Student: How does a binder grip a site where exposed hydrophobic side chains and open backbone groups lie between charges of both signs? The target is bacterial thioredoxin, and the binder is a 91-residue minibinder.

Target: MAQDAKYVTLTDSNFEQEVLKSDVPVLVDFWAAWCGPCRVIAPVIDELAEEFEGRAKVAKMDVDHNPQTPMAYGIRSIPTLLFFKDGQVVDQMIGGSPSMKKALAAKLEALTAQATA

Starting design: QPPFVLMRFFPIPASPEEAELVARIGRRVFAEYGVRPRVVEQGNRVFFRVSEADPKVYEHVEAEGGDEEAFDRFVERRRREVERAVEEARQ

Co-folded model of the target and the binder:
Amino acid sequence: MAQDAKYVTLTDSNFEQEVLKSDVPVLVDFWAAWCGPCRVIAPVIDELAEEFEGRAKVAKMDVDHNPQTPMAYGIRSIPTLLFFKDGQVVDQMIGGSPSMKKALAAKLEALTAQATA
Amino acid sequence: QPPFVLMRFFPIPASPEEAELVARIGRRVFAEYGVRPRVVEQGNRVFFRVSEADPKVYEHVEAEGGDEEAFDRFVERRRREVERAVEEARQ
């Protein structure tokens, strides 16, 4: 049975508070409705949000409604996934594949492990 | 076929009072290329988003090499044209 999405919806207005000031690692998915590859990975992002609830934040930003942040971070293609820790970008993955969940989860797991050490 | 779609925003300064005019000018510039950019008004700026998801953008970019550099050149030329047209309209 489907559950409510566990990801955070980002805007240009809440990005600082939700991402830069987060006390857990954050994965940000920059996407848009017209982007086919973005739709392909949406289920993966949903799964990660549920899996990492409480340990890492999974968040999405619709670039068509929020132009400032994508421009500020030099987002040139979507989907682009940025990994944040302590207010800094620490990793990225550009492009989407339905098989990328394992790679994304491994990166998030590594970031959460550093926090608990 | 790449697992991503190229896109870029560029801002044009515009007060709230001029935002509709700036948006109209930008749409007119892009219309010469058959392109309908996404337009967002925010923070005393009008943002134009151009993407290869637009078939006409893709077509123009392919004609010039089809790579990210060709896309960047297409966007930069349109940005300069919009800036010039807005400046002319302000005089």

Tutor: It has to cover the greasy surface while giving polar groups partners to replace water. Here the binder's opening loop and first strand form backbone hydrogen bonds with target Gly96, Ile78 and Arg76. Its sheet covers target Trp34, Pro67 and Met71, and salt bridges reach target Asp64 and Arg76. All structures and binding effects here are predictions, with no binder made or tested. Each mutant is compared with the working design, the best one so far.

Student: What does Phe4→His do in the binder's opening loop?

Tutor: The predicted effect is strongly negative. Phe4 rests against target Ser77 and Gly95, whereas the histidine mutant has no reliable placement on the target. Histidine is smaller and more polar, which suggests that this spot needs a hydrophobic surface.

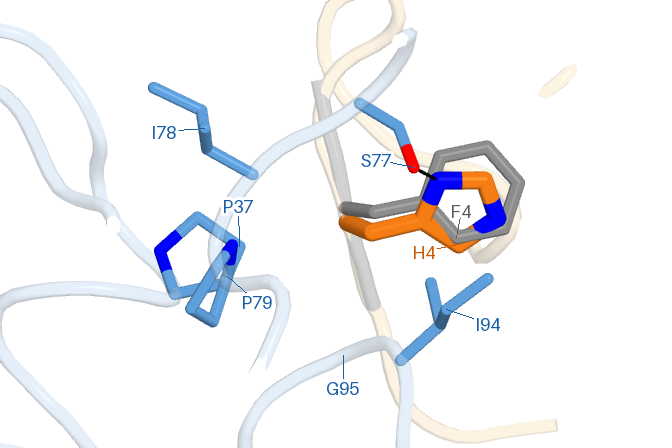
Binder Phe4→His, with the old side chain gray, the new one orange and target residues, including Ser77, Ile94 and Gly95, blue. Only one of the repeated predictions is pictured each time, with dashes for its possible hydrogen bonds; only those that persist from model to model count as bonds in the text.

Student: And Ala53→Arg, in the loop after the third strand?

Tutor: That mutant ranks far lower. Ala53 lies against target Trp34, and with arginine the model cannot settle on a complex. A long, charged side chain may not fit where a methyl group meets the indole ring.

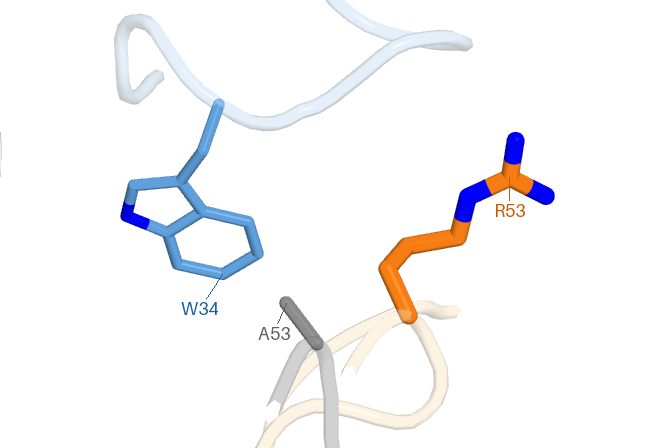
Binder Ala53→Arg beside target Trp34.

Student: What about Phe47→Tyr, on the third strand?

Tutor: It ranks higher and becomes the working design. Phenylalanine contacts target Pro67, Gln68 and Met71, and tyrosine keeps Pro67 and Met71. Binder Arg45 loses its hydrogen bond to Gln68, while binder Pro2 gains contact with target Gly95 and Gly96, and binder Pro3 with target Pro37. The added hydroxyl has no evident partner, so the benefit may come from a shift in how the binder sits.

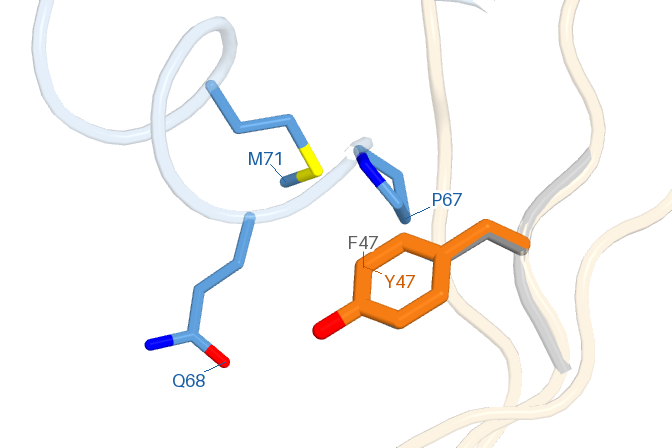
Binder Phe47→Tyr with target Pro67, Gln68 and Met71.

Student: How does Glu68→Asn, in the third helix, fare?

Tutor: By the model, it is much less likely to bind. Glu68 forms a salt bridge with target Arg76, while the shorter, neutral asparagine finds no lasting partner. Binder Phe4 also leaves target Ile94, and binder Arg38 loses its hydrogen bond to target His65. The missing charge pair is the likeliest cause.

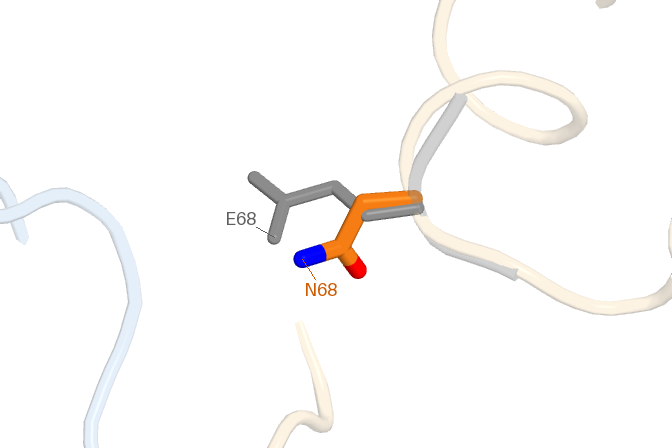
Binder Glu68→Asn, with the old binder laid onto the new pose and no target residue near enough to draw.

Student: What happens with Leu6→Phe, in the opening loop?

Tutor: The predicted effect is negative. Both side chains only graze target Arg76 and Ser77, so the contacts do not explain the drop. Leucine stays.

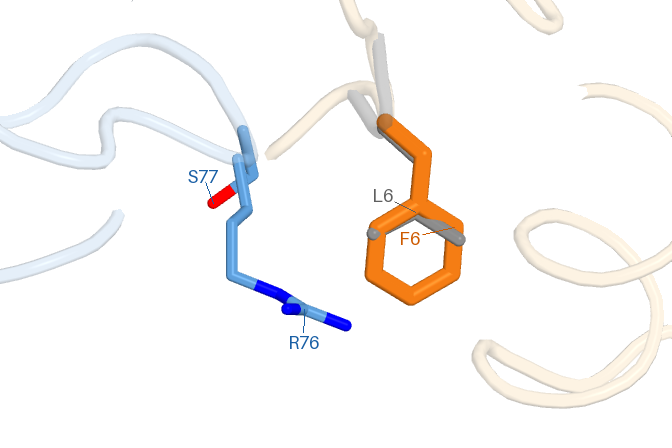
Binder Leu6→Phe near target Arg76 and Ser77.

Student: And Tyr47→Trp, back on the third strand?

Tutor: It ranks far lower. Tyrosine's fit against target Pro67 and Met71 gives way to a complex too uncertain to interpret. Since phenylalanine and tyrosine are both accommodated, tryptophan's double ring is probably too bulky.

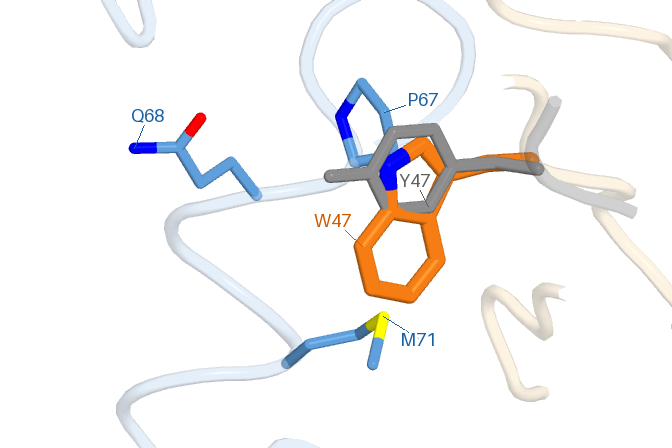
Binder Tyr47→Trp, laid onto the earlier design's pose, with target Pro67, Gln68 and Met71.

Student: What does Arg8→Ala do on the first strand?

Tutor: The predicted effect is about neutral, so arginine stays. Binder Arg8 leans on target Arg76 and hydrogen-bonds to its backbone, but also brings two positive charges together. Alanine makes no persistent contact, and binder Met7 loses touch with target Ile75. Relief from repulsion may offset those losses.

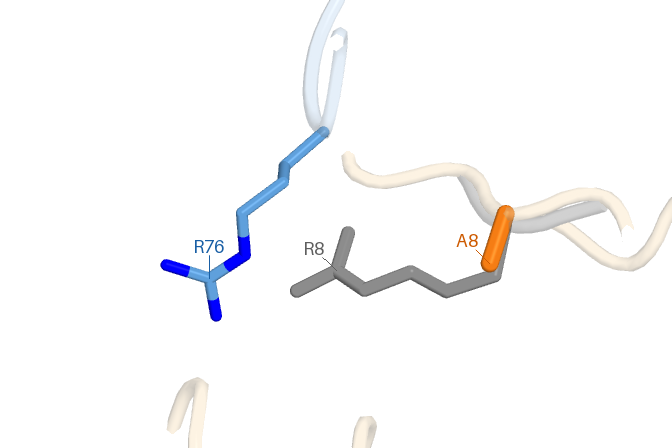
Binder Arg8→Ala beside target Arg76.

Student: How about Arg8→Met?

Tutor: The ranking hardly moves, and the swap is not kept. Methionine is long and uncharged but only brushes target Arg76, and binder Met7 again loses target Ile75. The same trade of contact for less repulsion may apply.

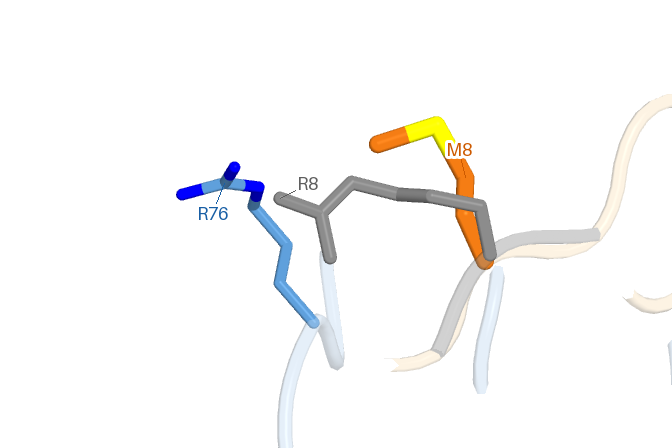
Binder Arg8→Met beside target Arg76.

Student: And Arg8→Tyr?

Tutor: It too ranks about level, leaving the working design unchanged. The ring lies against target Arg76 without arginine's hydrogen bond. Binder Pro2 gains target Ser97, while binder Arg38 loses its bond to target His65. This position seems to tolerate quite different side chains.

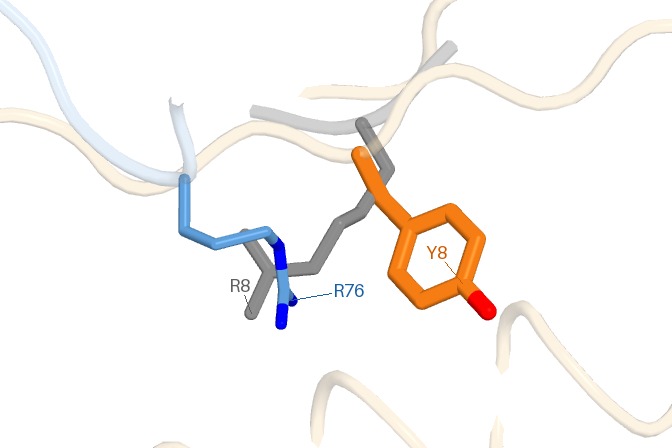
Binder Arg8→Tyr beside target Arg76.

Student: What if Arg8→Gln comes with Arg49→Tyr, on the third strand?

Tutor: Together they have a strongly negative predicted effect. In the working design, Arg8 meets target Arg76, while Arg49 lies against target Trp34 and forms a salt bridge with target Asp64. The mutant yields no dependable arrangement. Given the tolerance at position 8, suspicion falls on Tyr49, which cannot supply the charge, but neither swap is seen alone.

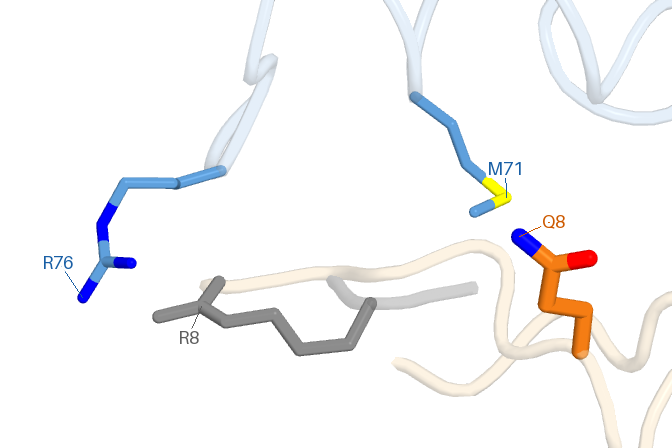
Binder Arg8→Gln, laid onto the earlier design's pose, with target Met71 and Arg76.

Student: What does Arg49→Glu do by itself?

Tutor: The model makes it less likely to bind. The contact with target Trp34 disappears, and the salt bridge to target Asp64 becomes a meeting of negative charges. Binder Arg38 now bridges to Asp64 but loses target His65, and binder Phe4 and Val5 lose target Ile94 and Pro37, respectively. The substitute bridge apparently cannot make up for the reversed charge and lost packing.

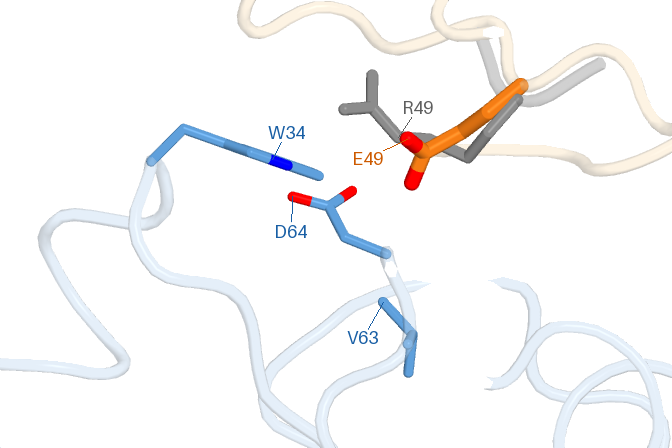
Binder Arg49→Glu with target Trp34, Val63 and Asp64.

Student: How about Phe9→Ile on the first strand, with Ser15→Pro in the following loop?

Tutor: The predicted effect is positive, and both swaps enter the working design. Phe9 contacts target Val63, Pro67 and Met71; isoleucine exchanges Val63 for Pro70. Position 15 has no stable contact either way, and binder Pro2 and Pro3 lose their packing with target Gly95, Gly96 and Pro37. Isoleucine suits strands and proline can stiffen loops, so either or both could be responsible.

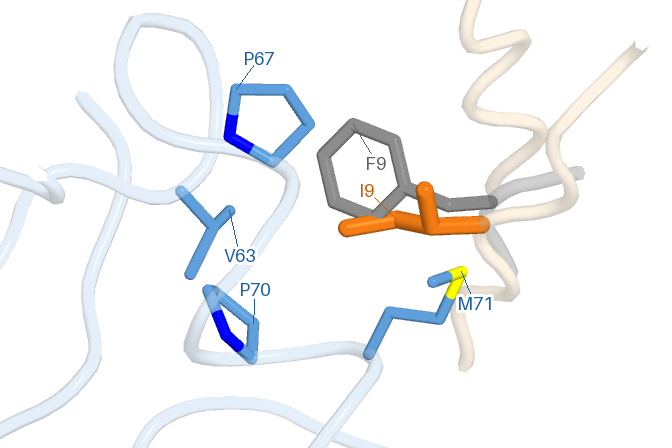
Binder Phe9→Ile with target Val63, Pro67, Pro70 and Met71.

Student: And Met7→Ile, on the first strand?

Tutor: This mutant is more likely to bind, by the model, and is carried forward. Methionine touches target Val63 and Ile75. Isoleucine instead meets target Trp34, Arg76 and Ile78, keeping the backbone hydrogen bond to Arg76. Binder Gln1 gains a hydrogen bond to the backbone of target Ile94, and binder Pro2 regains target Gly95 and Gly96. Branching close to the backbone may steady the strand where the chains pair.

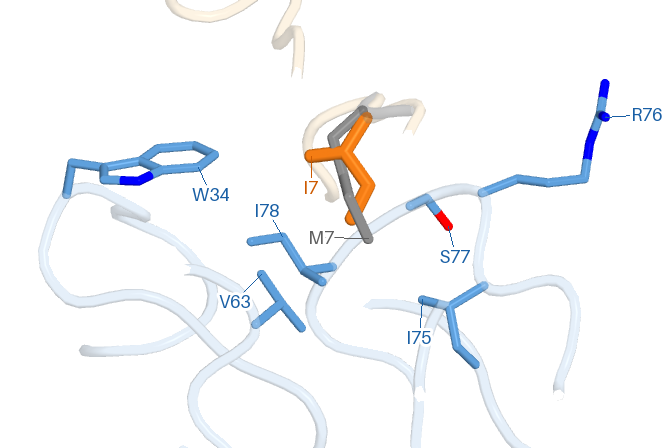
Binder Met7→Ile with target Trp34, Val63, Ile75, Arg76 and Ile78.

Student: What comes of Ile7→Leu together with Arg8→Lys?

Tutor: The pair ranks far lower. Ile7 nestles among target Trp34, Arg76 and Ile78, and Arg8 bonds to the Arg76 backbone, but the mutant cannot be placed with confidence. Leucine moves the branch point outward, while lysine keeps the repelling charge and may lose the hydrogen bond. Both swaps look conservative, and their effects cannot be separated.

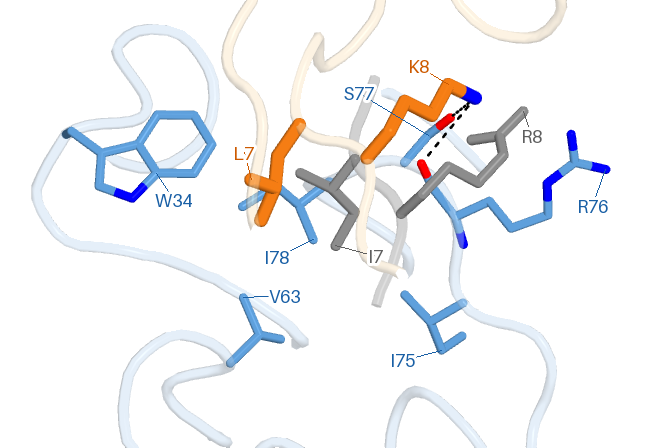
Binder Ile7→Leu and Arg8→Lys with target residues including Trp34, Arg76 and Ile78.

Student: What about Pro3→Arg, in the opening loop?

Tutor: The prediction is essentially unchanged, so proline stays. Either residue touches target Pro37 and makes a backbone hydrogen bond with target Gly96. Binder Phe4 gains target Gly95, while binder Gln1 and Pro2 lose some contacts. A bond made through the backbone plausibly depends little on this side chain.

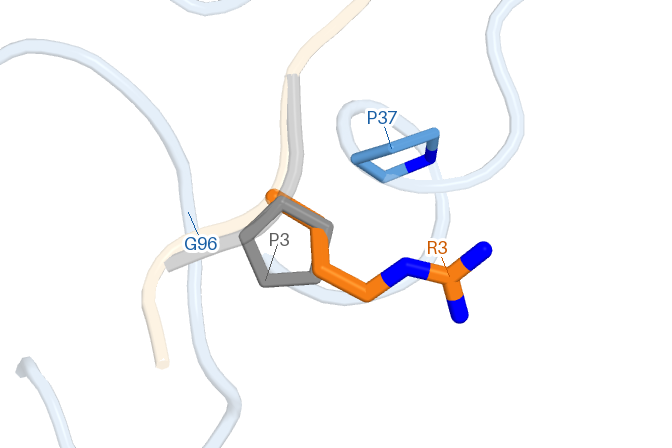
Binder Pro3→Arg with target Pro37 and Gly96.

Student: And Gln42→Tyr on the second strand, with Arg49→His?

Tutor: That combination ranks lower. Gln42 hydrogen-bonds to target Asp12, whereas tyrosine simply rests against target Asp12 and Gln68. His49 touches target Val63 and hydrogen-bonds to target Asp64, but lacks arginine's salt bridge and Trp34 contact. The opening loop also loses contacts with target Ile94 and Met100. Poorer pairing with either aspartate could explain the drop.

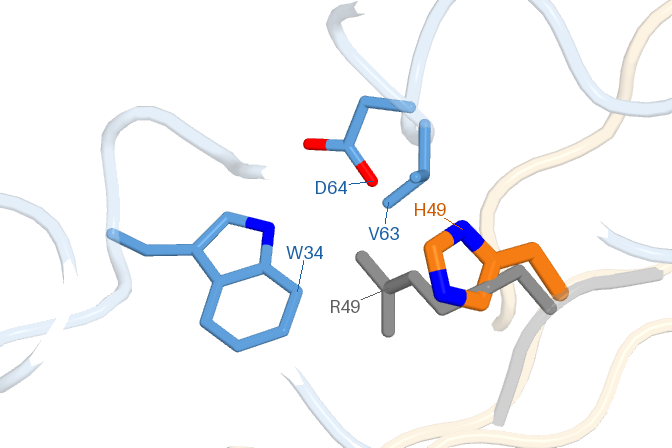
Binder Arg49→His with target Trp34, Val63 and Asp64.

Student: Which design comes out best overall?

Tutor: The one carrying Met7→Ile, Phe9→Ile, Ser15→Pro and Phe47→Tyr. It ranks far higher than the start, and its interface is predicted with confidence.

Final design: QPPFVLIRIFPIPAPPEEAELVARIGRRVFAEYGVRPRVVEQGNRVYFRVSEADPKVYEHVEAEGGDEEAFDRFVERRRREVERAVEEARQ

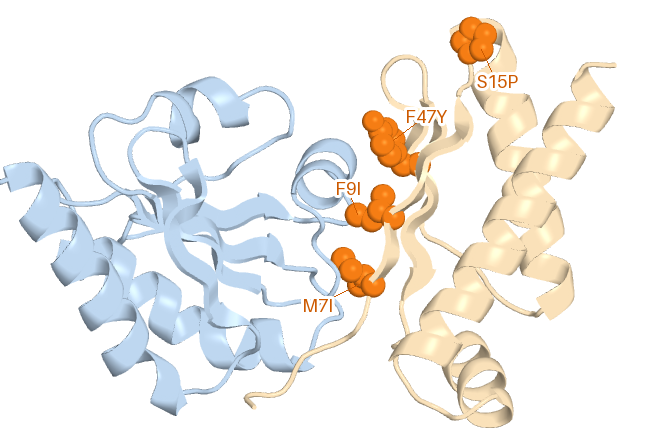
The whole final complex, with the target pale blue, the binder pale orange and side chains that differ from the start as orange spheres.

Student: So what does this target want from a binder?

Tutor: The predictions favor backbone pairing from binder positions 3, 5 and 7 to target Gly96, Ile78 and Arg76, surrounded by closely fitted hydrophobic groups. That means phenylalanine at 4, isoleucine at 7 and a small alanine at 53, the latter two against target Trp34. Binder Tyr47 and Ile9 cover target Pro67 and Met71, though Ile9 is only seen together with binder Pro15.

They also favor complementary polar groups: binder Glu68 and Asp72 facing target Arg76, binder Arg49 facing target Asp64, and binder Gln42 bonding to target Asp12. Binder positions 3 and 8 tolerate the single swaps tried.

The model disfavors histidine at 4, phenylalanine at 6, tryptophan at 47, arginine at 53, losing the acid at 68, reversing the charge at 49, and combining Leu7 with Lys8. Every mutant that replaces Arg49 ranks lower, so the predictions favor keeping it.